Interviewer: The target is a bacterial transcriptional coactivator p15 (PC4) C-terminal domain-containing protein.

Target sequence: MADKLKFEIIEELIVLSENAKGWRKELNRVSWNDAEPKYDIRTWSPDHEKMGKGITLSEEEFGVLLKELGNK

Starting antibody Fv, numbered sequentially along each chain: VH: QVQLQESGPELVKPGASVKISCKASGYDFTDQSISWVKQSNGKSLEWIGIIFFFISYTNYNQKFKGKATLTVDQASSTAYMQLNSLTSEDSAVYYCVRGTNGGRAMGYWGQGTTLTVSS VL: DIVLTQSPSSIYASLGERVTLTCKASQDIYNRLNWFQQKPGKSPKTLIYRASNLADGVPSRFSGGGSGQDYSLTISSLEFEDIGIYYCLQYYRRPYTFGGGTRLEIK

In silico complex, binder last:
Amino acid sequence: MADKLKFEIIEELIVLSENAKGWRKELNRVSWNDAEPKYDIRTWSPDHEKMGKGITLSEEEFGVLLKELGNK
Amino acid sequence: QVQLQESGPELVKPGASVKISCKASGYDFTDQSISWVKQSNGKSLEWIGIIFFFISYTNYNQKFKGKATLTVDQASSTAYMQLNSLTSEDSAVYYCVRGTNGGRAMGYWGQGTTLTVSS
Amino acid sequence: DIVLTQSPSSIYASLGERVTLTCKASQDIYNRLNWFQQKPGKSPKTLIYRASNLADGVPSRFSGGGSGQDYSLTISSLEFEDIGIYYCLQYYRRPYTFGGGTRLEIK
């Protein structure tokens, strides 16, 4: 049985902010447990070994977000 | 499979502008970002900036703000870089590069566009 | 800006020899480092991404390593087709920056 969450950051897109300790809130494309990559916004340690809280958006959800923001 | 085809070489006079194209084909381009890189005298490589096809986001090396403008045409899967107010220091080979942000998609470079600025 | 210093500037080595190139960053870049090969007259080609991951289609004789500020590219057994210039790139902080390159020649 696997004993840890498996993830792979497929593409690093945007750094939204960085704190004094080097932790970054980032928008990335992430594969969780070898699944198809999704858009993911969360805080990461500088080496990406530790992750903070965040939210995952499906391709469809991210597409809706972009369409609605672009219409403004 | 994945190809980045740049427009052909350009010979232009100082003060002019040029627009270099980079057409992407092959693999699914919904994940694509395009970076642009300048190679001077066959050696020095400089990152100019990056544009993302679907999130309307560009980021420039400060050194090239005002010199370069990055755009995309999603319908034709083509990225563009316009260089303004050309001088002899702009003479170089310019590459478009897919995925320079370190993701798995990194690894496809265009063939390069040679720009010569001469009086 | 983060400075990448590549050494040596040139390597002359024999076929079959193990060759190691280095890339030193002016600060920690947390493995956000790629390696590229540029053969004469060609555009660059990605060899290694995120410090140690072999890009698709790259021969297994290439490997990348290091962490923090110190990174290396190793060719386990040099082949004639490996002639060219090798560059490192950091993408930890913008602007992204390249090293000055290492020229690899075969005796």
């Amino acid at each position: 049985m696997a004993d840890k969450l498996k993830f792979e950051i497929i593409e690093e897109l945007i750094v939204l902010s960085e704190n004094a300790k080097g932790w970054r809130k980032e928008l990335n494309r992430v594969s969780w447990n070898d699944a198809e990559p999704k858009y993911d916004i969360r805080t990461w340690s500088p080496d990406h070994e530790k992750m903070g809280k965040g939210i995952t958006l499906s391709e469809e959800e991210f597409g809706v977000l972009l369409k609605e923001l672009g219409n403004k | 499979q994945v190809q980045l085809q740049e427009s052909g070489p350009e010979l232009v006079k100082p003060g002019a502008s040029v627009k270099i194209s980079c057409k992407a084909s092959g693999y699914d381009f919904t994940d694509q970002s395009i970076s642009w890189v300048k190679q001077s005298n066959g050696k020095s490589l400089e990152w100019i900036g990056i544009i993302f096809f679907f999130i309307s986001y560009t980021n420039y090396n400060q050194k090239f703000k005002g010199k370069a403008t990055l755009t995309v045409d999603q319908a034709s899967s083509t990225a563009y870089m316009q260089l303004n107010s050309l001088t002899s220091e702009d003479s170089a080979v310019y590459y478009c590069v897919r995925g320079t942000n370190g993701g798995r998609a990194m690894g496809y470079w265009g063939q390069g566009t040679t720009l010569t600025v001469s009086s | 800006d983060i400075v990448l210093t590549q050494s040596p500037s040139s390597i002359y080595a024999s076929l079959g020899e193990r060759v190691t190139l280095t890339c030193k960053a002016s600060q920690d870049i947390y493995n956000r480092l790629n390696w590229f090969q540029q053969k004469p007259g060609k555009s660059p080609k990605t060899l290694i991404y995120r410090a140690s991951n072999l890009a698709d289609g790259v021969p297994s004789r290439f490997s990348g390593g290091g962490s923090g500020q110190d990174y290396s590219l190793t060719i386990s057994s040099l082949e004639f087709e490996d002639i060219g210039i090798y560059y490192c790139l950091q993408y930890y902080r913008r602007p992204y920056t390249f090293g000055g390159g290492t020229r690899l020649e075969i005796k």

All structures and binding outcomes here are predicted by a model, and none is measured.

What happens with heavy-chain S33P and light-chain Y30M?

Designer: Predicted affinity decreases, so the starting design remains the reference. In the reference, S33 in CDR-H1 grazes target E11, and Y30 in CDR-L1 rests against target loop residues P46 and D47. The mutant cannot be placed reliably on the target. Proline could strain its loop and methionine lacks a flat ring, but their effects aren't separable here.

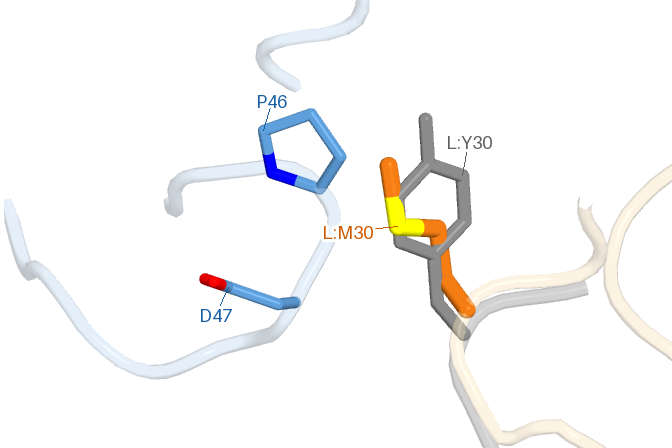
Light-chain Y30M near target P46 and D47, with the old side chain gray, the new one orange and target residues blue. These views use one predicted model apiece and draw its polar contacts as dashes; only those that persist from model to model count as bonds in the text.

Interviewer: And heavy-chain F52V with light-chain Y91W?

Designer: Predicted affinity is about the same, and neither swap is kept. In CDR-H2, the smaller valine gives up most of F52's contact with target L13. In CDR-L3, tryptophan presses against target E12, which tyrosine only brushed, while heavy-chain F54 gains target F62. The gains may offset the loss.

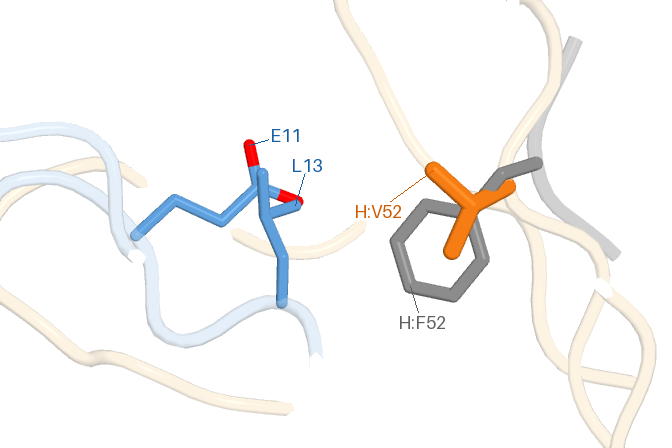
Heavy-chain F52V with target E11 and L13.

Interviewer: What about heavy-chain Q32H and F54R?

Designer: This is a better predicted binder and becomes the reference. F54 in CDR-H2 hardly reached target L66, whereas arginine forms a salt bridge with E59 on the target's helix. H32 in CDR-H1 adds only a faint touch on target E11. Heavy-chain F52 and I55 also gain packing, although light-chain R32 and R50 lose polar contacts. The new charge pair is a plausible cause, but the swaps come together.

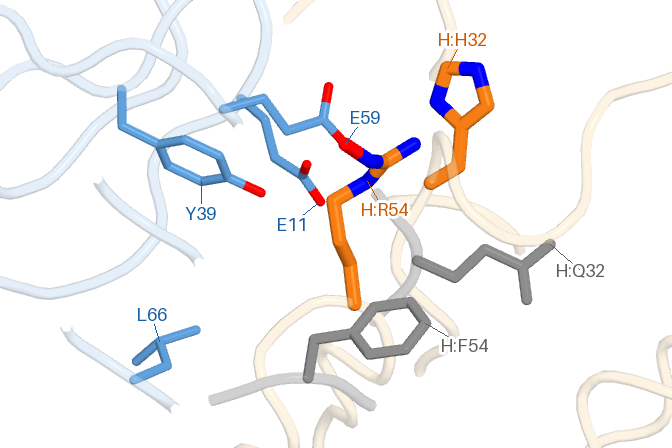
Heavy-chain F54R and Q32H with target E11, Y39, E59 and L66.

Interviewer: How do heavy-chain F52G and light-chain R32F fare?

Designer: Predicted affinity decreases sharply, so we keep the reference. F52 lay against target E11 and L13. R32, in CDR-L1, paired with target E12 and hydrogen-bonded to H48 and the P46 backbone. Glycine has no side chain for packing and phenylalanine cannot make those polar bonds, which may explain why no dependable pose emerges.

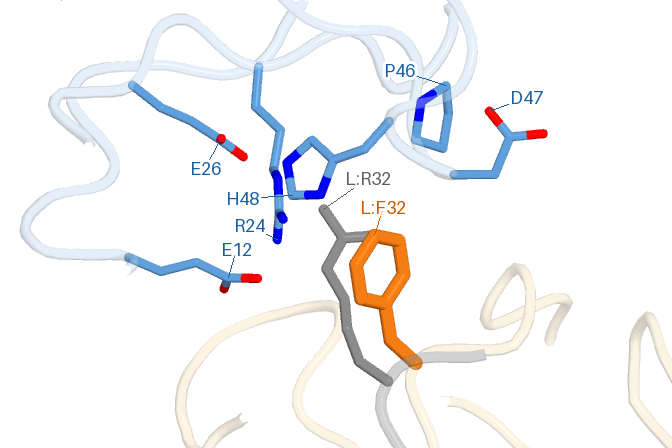
Light-chain R32F with target E12, R24, E26, P46, D47 and H48.

Interviewer: What does light-chain Y91F do?

Designer: Predicted affinity increases, making this the new reference. The swap removes only a hydroxyl, and neither residue touches the target consistently, so the contacts don't explain the gain.

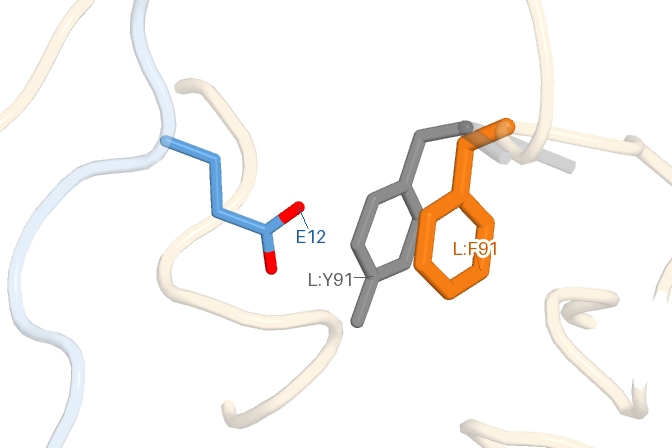
Light-chain Y91F with target E12.

Interviewer: Suppose we take heavy-chain R104T and light-chain Y30A.

Designer: That gives a poorer predicted binder, which is set aside. R104 in CDR-H3 formed a salt bridge with target E8, and the short, neutral threonine makes no lasting contact. Alanine still meets target P46, but light-chain R32 loses its bridge to target E12. Either swap could be responsible.

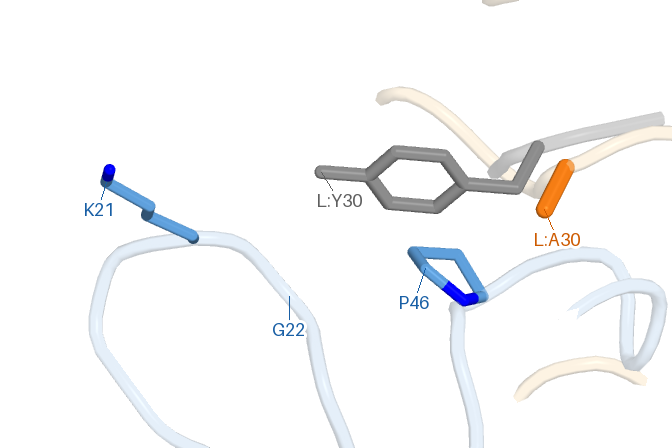
Light-chain Y30A with target K21, G22 and P46.

Interviewer: And light-chain Y30D with Y92K?

Designer: Predicted affinity decreases steeply, and the reference stands. Y30 covered target P46, while Y92 in CDR-L3 packed against and hydrogen-bonded with target E18 and R24. The mutant's pose is uncertain. Aspartate may sit badly near target D47, and lysine may be repelled by target R24.

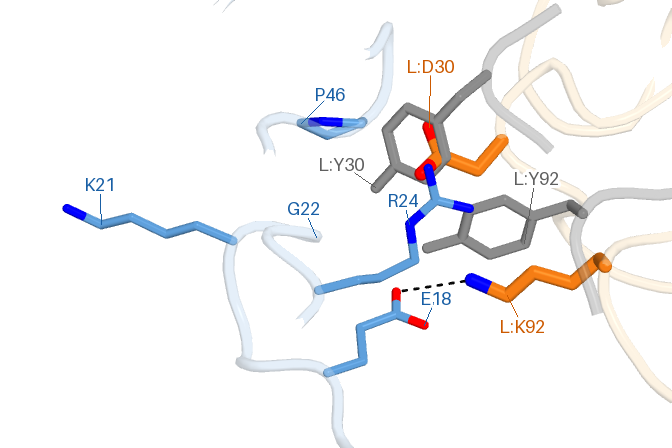
Light-chain Y92K and Y30D with target E18, K21, G22, R24 and P46.

Interviewer: What if heavy-chain H32Q and R54F restore the starting residues?

Designer: Predicted affinity decreases, so H32 and R54 stay. The salt bridge to target E59 disappears, as does packing against target R29, leaving phenylalanine just skimming L66. Glutamine loses the light touch on target E11. This supports the pair, again without separating its members.

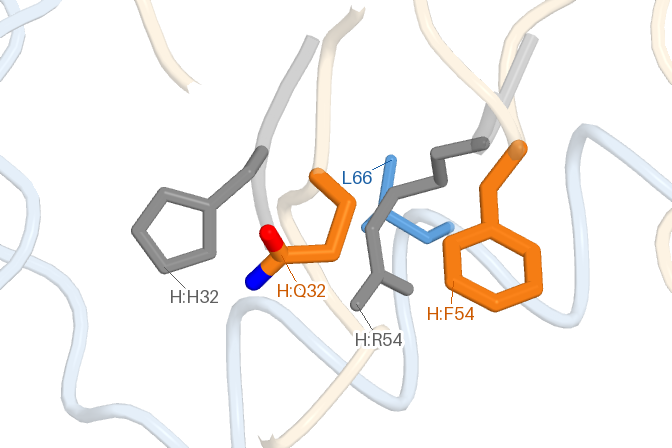
Heavy-chain R54F and H32Q with target L66, the old binder laid onto the new pose.

Interviewer: How about heavy-chain Y57W?

Designer: Predicted affinity holds roughly steady, and tyrosine stays. Both rings at this CDR-H2 position lie against I14 on a target strand, so the extra bulk appears to add little.

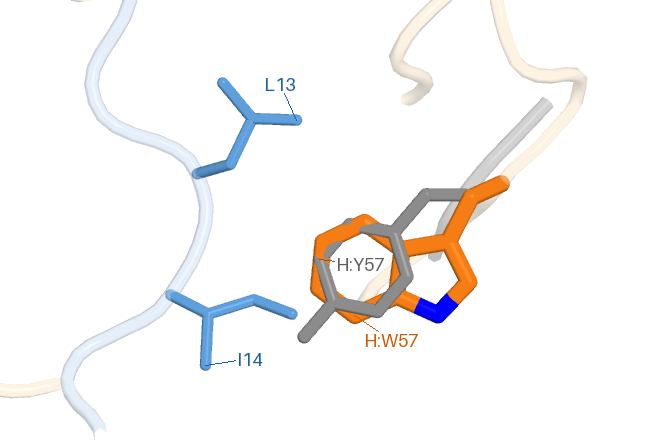
Heavy-chain Y57W with target L13 and I14.

Interviewer: What comes of heavy-chain T100D and light-chain Y30D?

Designer: The mutant is a much poorer predicted binder and is dropped. T100 in CDR-H3 lightly touched target E12, and Y30 sat on target P46. With no trustworthy new pose, I can only infer that aspartates near target E12 and D47 bring repulsion.

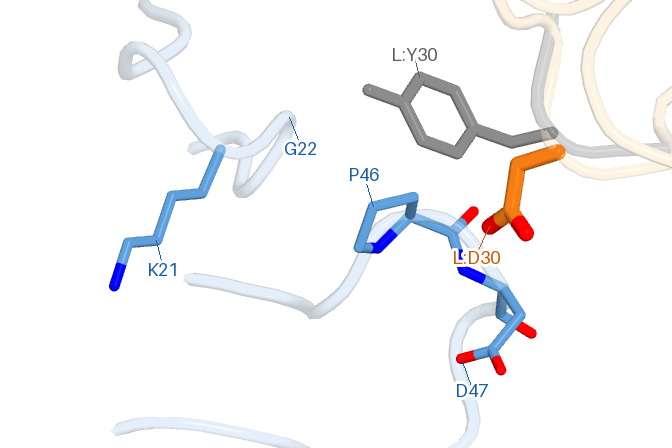
Light-chain Y30D with target K21, G22, P46 and D47, the mutant laid onto the reference's pose.

Interviewer: And heavy-chain F52Y with Y57G?

Designer: There is a large decrease in predicted affinity, so neither carries forward. F52 nestled against target E12 and L13, and Y57 against I14. The mutant finds no convincing placement. Glycine removes a whole ring, and the added hydroxyl at 52 might crowd its site, but either could dominate.

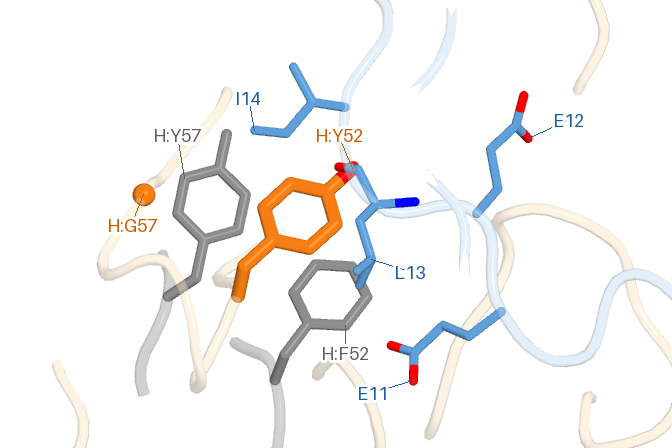
Heavy-chain F52Y and Y57G with target E11, E12, L13 and I14.

Interviewer: What about heavy-chain F52M alone?

Designer: It is a poorer predicted binder, and F52 stays. Methionine keeps target L13 but gives up E12. Heavy-chain Y57 also loses target I14, and light-chain R32 its bridge to target E12, despite some new contacts elsewhere. A rigid ring may hold this region in place better than a flexible chain.

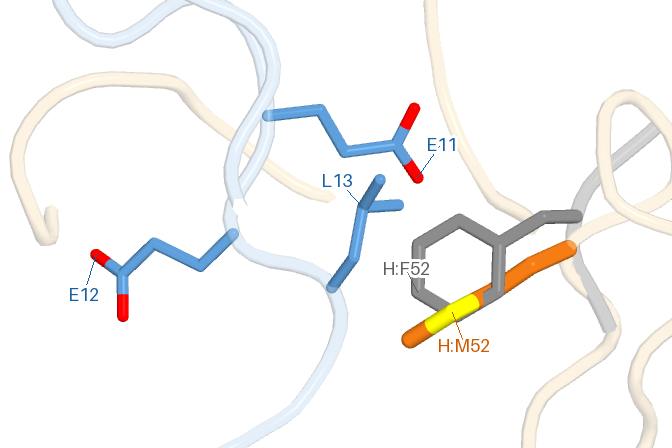
Heavy-chain F52M with target E11, E12 and L13.

Interviewer: How does light-chain Y30N do?

Designer: Predicted affinity decreases, leaving the reference unchanged. Asparagine still reaches target P46, but a small amide probably covers proline less well than an aromatic face. Target E12 also trades its salt bridge with light-chain R32 for a hydrogen bond to the heavy-chain G103 backbone.

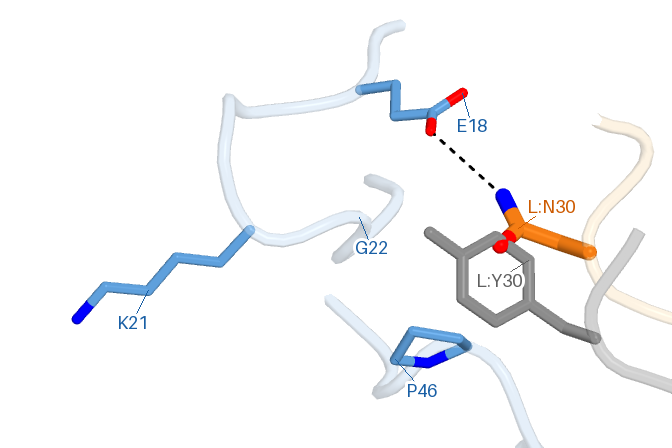
Light-chain Y30N with target E18, K21, G22 and P46.

Interviewer: Consider heavy-chain I55F and light-chain R93K.

Designer: Together they make a poorer predicted binder, and both are discarded. I55 in CDR-H2 fitted against the target's hydrophobic L13, F62 and L66, and phenylalanine exchanges L13 for Y39. In CDR-L3, lysine keeps the positive charge but loses R93's salt bridge with target E18, perhaps because its reach is shorter.

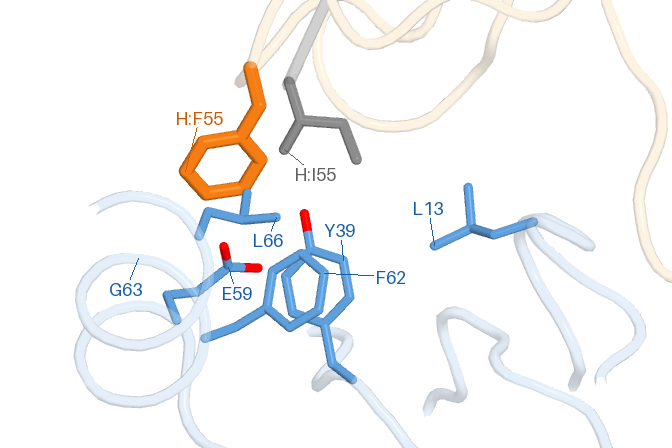
Heavy-chain I55F with target L13, Y39, E59, F62, G63 and L66.

Interviewer: And heavy-chain D31G?

Designer: Predicted affinity is essentially unchanged, so D31 remains. This CDR-H1 residue's salt bridge with target R29 gives way to a backbone hydrogen bond. Heavy-chain R54 also moves clear of target R29, losing both packing and a close like charge. These changes may balance.

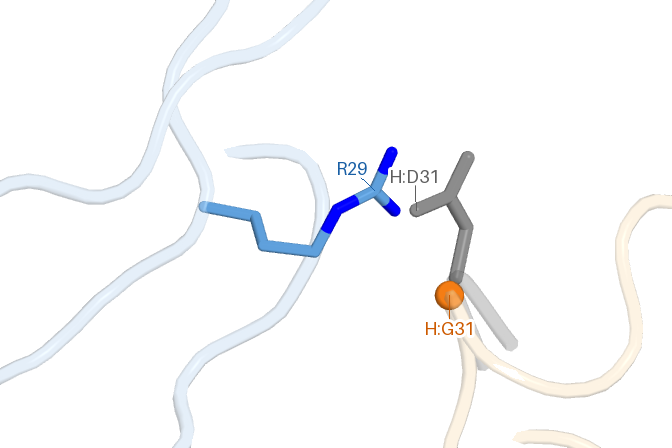
Heavy-chain D31G with target R29, the old binder laid onto the new pose.

Interviewer: What happens with light-chain R32K and Y92D?

Designer: Predicted affinity increases, and this mutant becomes the reference. D92 keeps the backbone hydrogen bond to target R24 and adds a salt bridge with it, while giving up tyrosine's contacts with target E18. K32 loses the bridge to target E12, keeps the bond to the P46 backbone, and packs against H48 instead of hydrogen-bonding to it. An acid plausibly helps where target R24 lies near the binder's positive charges, though neither swap is tested alone.

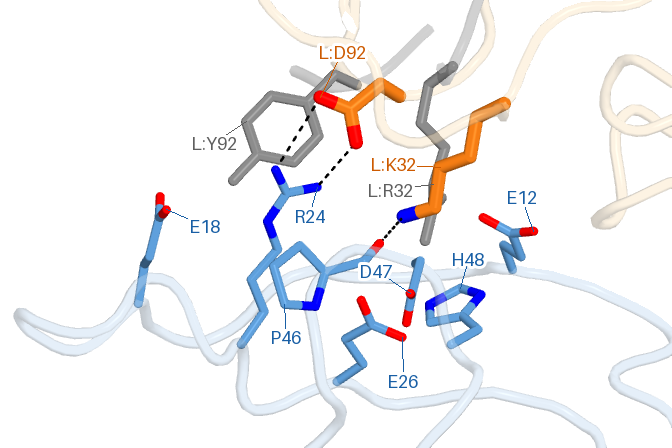
Light-chain R32K and Y92D with target E12, E18, R24, E26, P46, D47 and H48.

Interviewer: How about heavy-chain F52G with G99L?

Designer: Predicted affinity decreases, and the reference holds. F52 was packed against target L13, R29 and Y39, while glycine merely grazes E11. Leucine in CDR-H3 finds no stable contact where G99 brushed target E11, and heavy-chain S33 loses a backbone hydrogen bond involving that residue. The missing ring is a likely contributor.

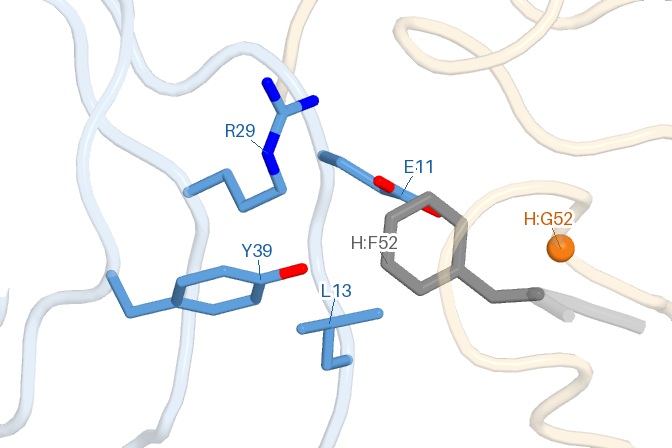
Heavy-chain F52G with target E11, L13, R29 and Y39.

Interviewer: And light-chain Y30M by itself?

Designer: It is a far poorer predicted binder, so tyrosine stays. Methionine retains target P46 but loses D47, and light-chain K32 no longer packs against target H48. Tyrosine's broad ring seems to support the fit along this whole target loop.

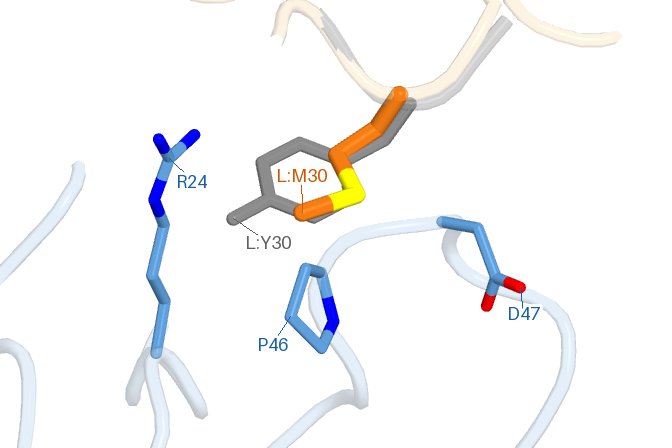
Light-chain Y30M with target R24, P46 and D47.

Interviewer: Which design is best overall?

Designer: The one carrying heavy-chain Q32H and F54R with light-chain R32K, Y91F and Y92D. It is a far better predicted binder than the start, though confidence in its modelled interface is only moderate.

Its sequence: VH: QVQLQESGPELVKPGASVKISCKASGYDFTDHSISWVKQSNGKSLEWIGIIFFRISYTNYNQKFKGKATLTVDQASSTAYMQLNSLTSEDSAVYYCVRGTNGGRAMGYWGQGTTLTVSS VL: DIVLTQSPSSIYASLGERVTLTCKASQDIYNKLNWFQQKPGKSPKTLIYRASNLADGVPSRFSGGGSGQDYSLTISSLEFEDIGIYYCLQFDRRPYTFGGGTRLEIK

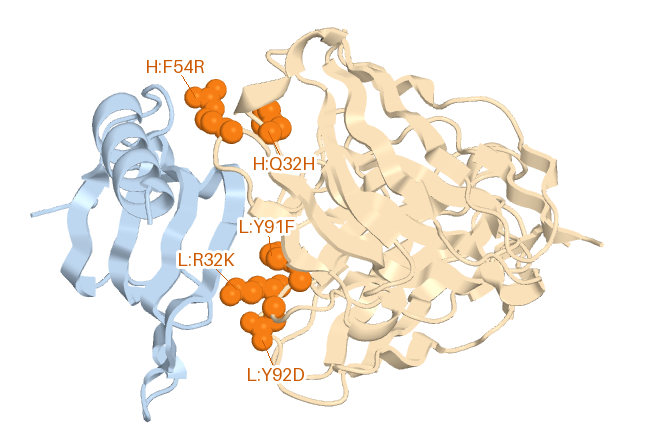
The whole final complex, with the target pale blue, the binder pale orange and side chains that differ from the start as orange spheres.

Interviewer: What does this target want from a binder?

Designer: The predictions favor hydrophobic packing flanked by matched charges. On the heavy chain, that means F52 against target L13, R29 and Y39, I55 against Y39, F62 and L66, and an aromatic at 57 over I14. R54 supplies a positive partner for target E59, and S33 hydrogen-bonds to E11.

On the light chain, they favor Y30 over target P46 and D47, K32 and R50 along the same loop, an acid at 92 facing R24, and arginine at 93 reaching E18. F91 is preferred for reasons the contacts don't show. Several of these preferences rest on paired swaps.

The predictions discourage replacing light-chain Y30 with a small, acidic or flexible residue, and heavy-chain F52 with glycine or methionine, although valine is tolerated alongside light-chain Y91W. They also suggest avoiding like charges, such as lysine at light-chain 92 or aspartate at heavy-chain 100.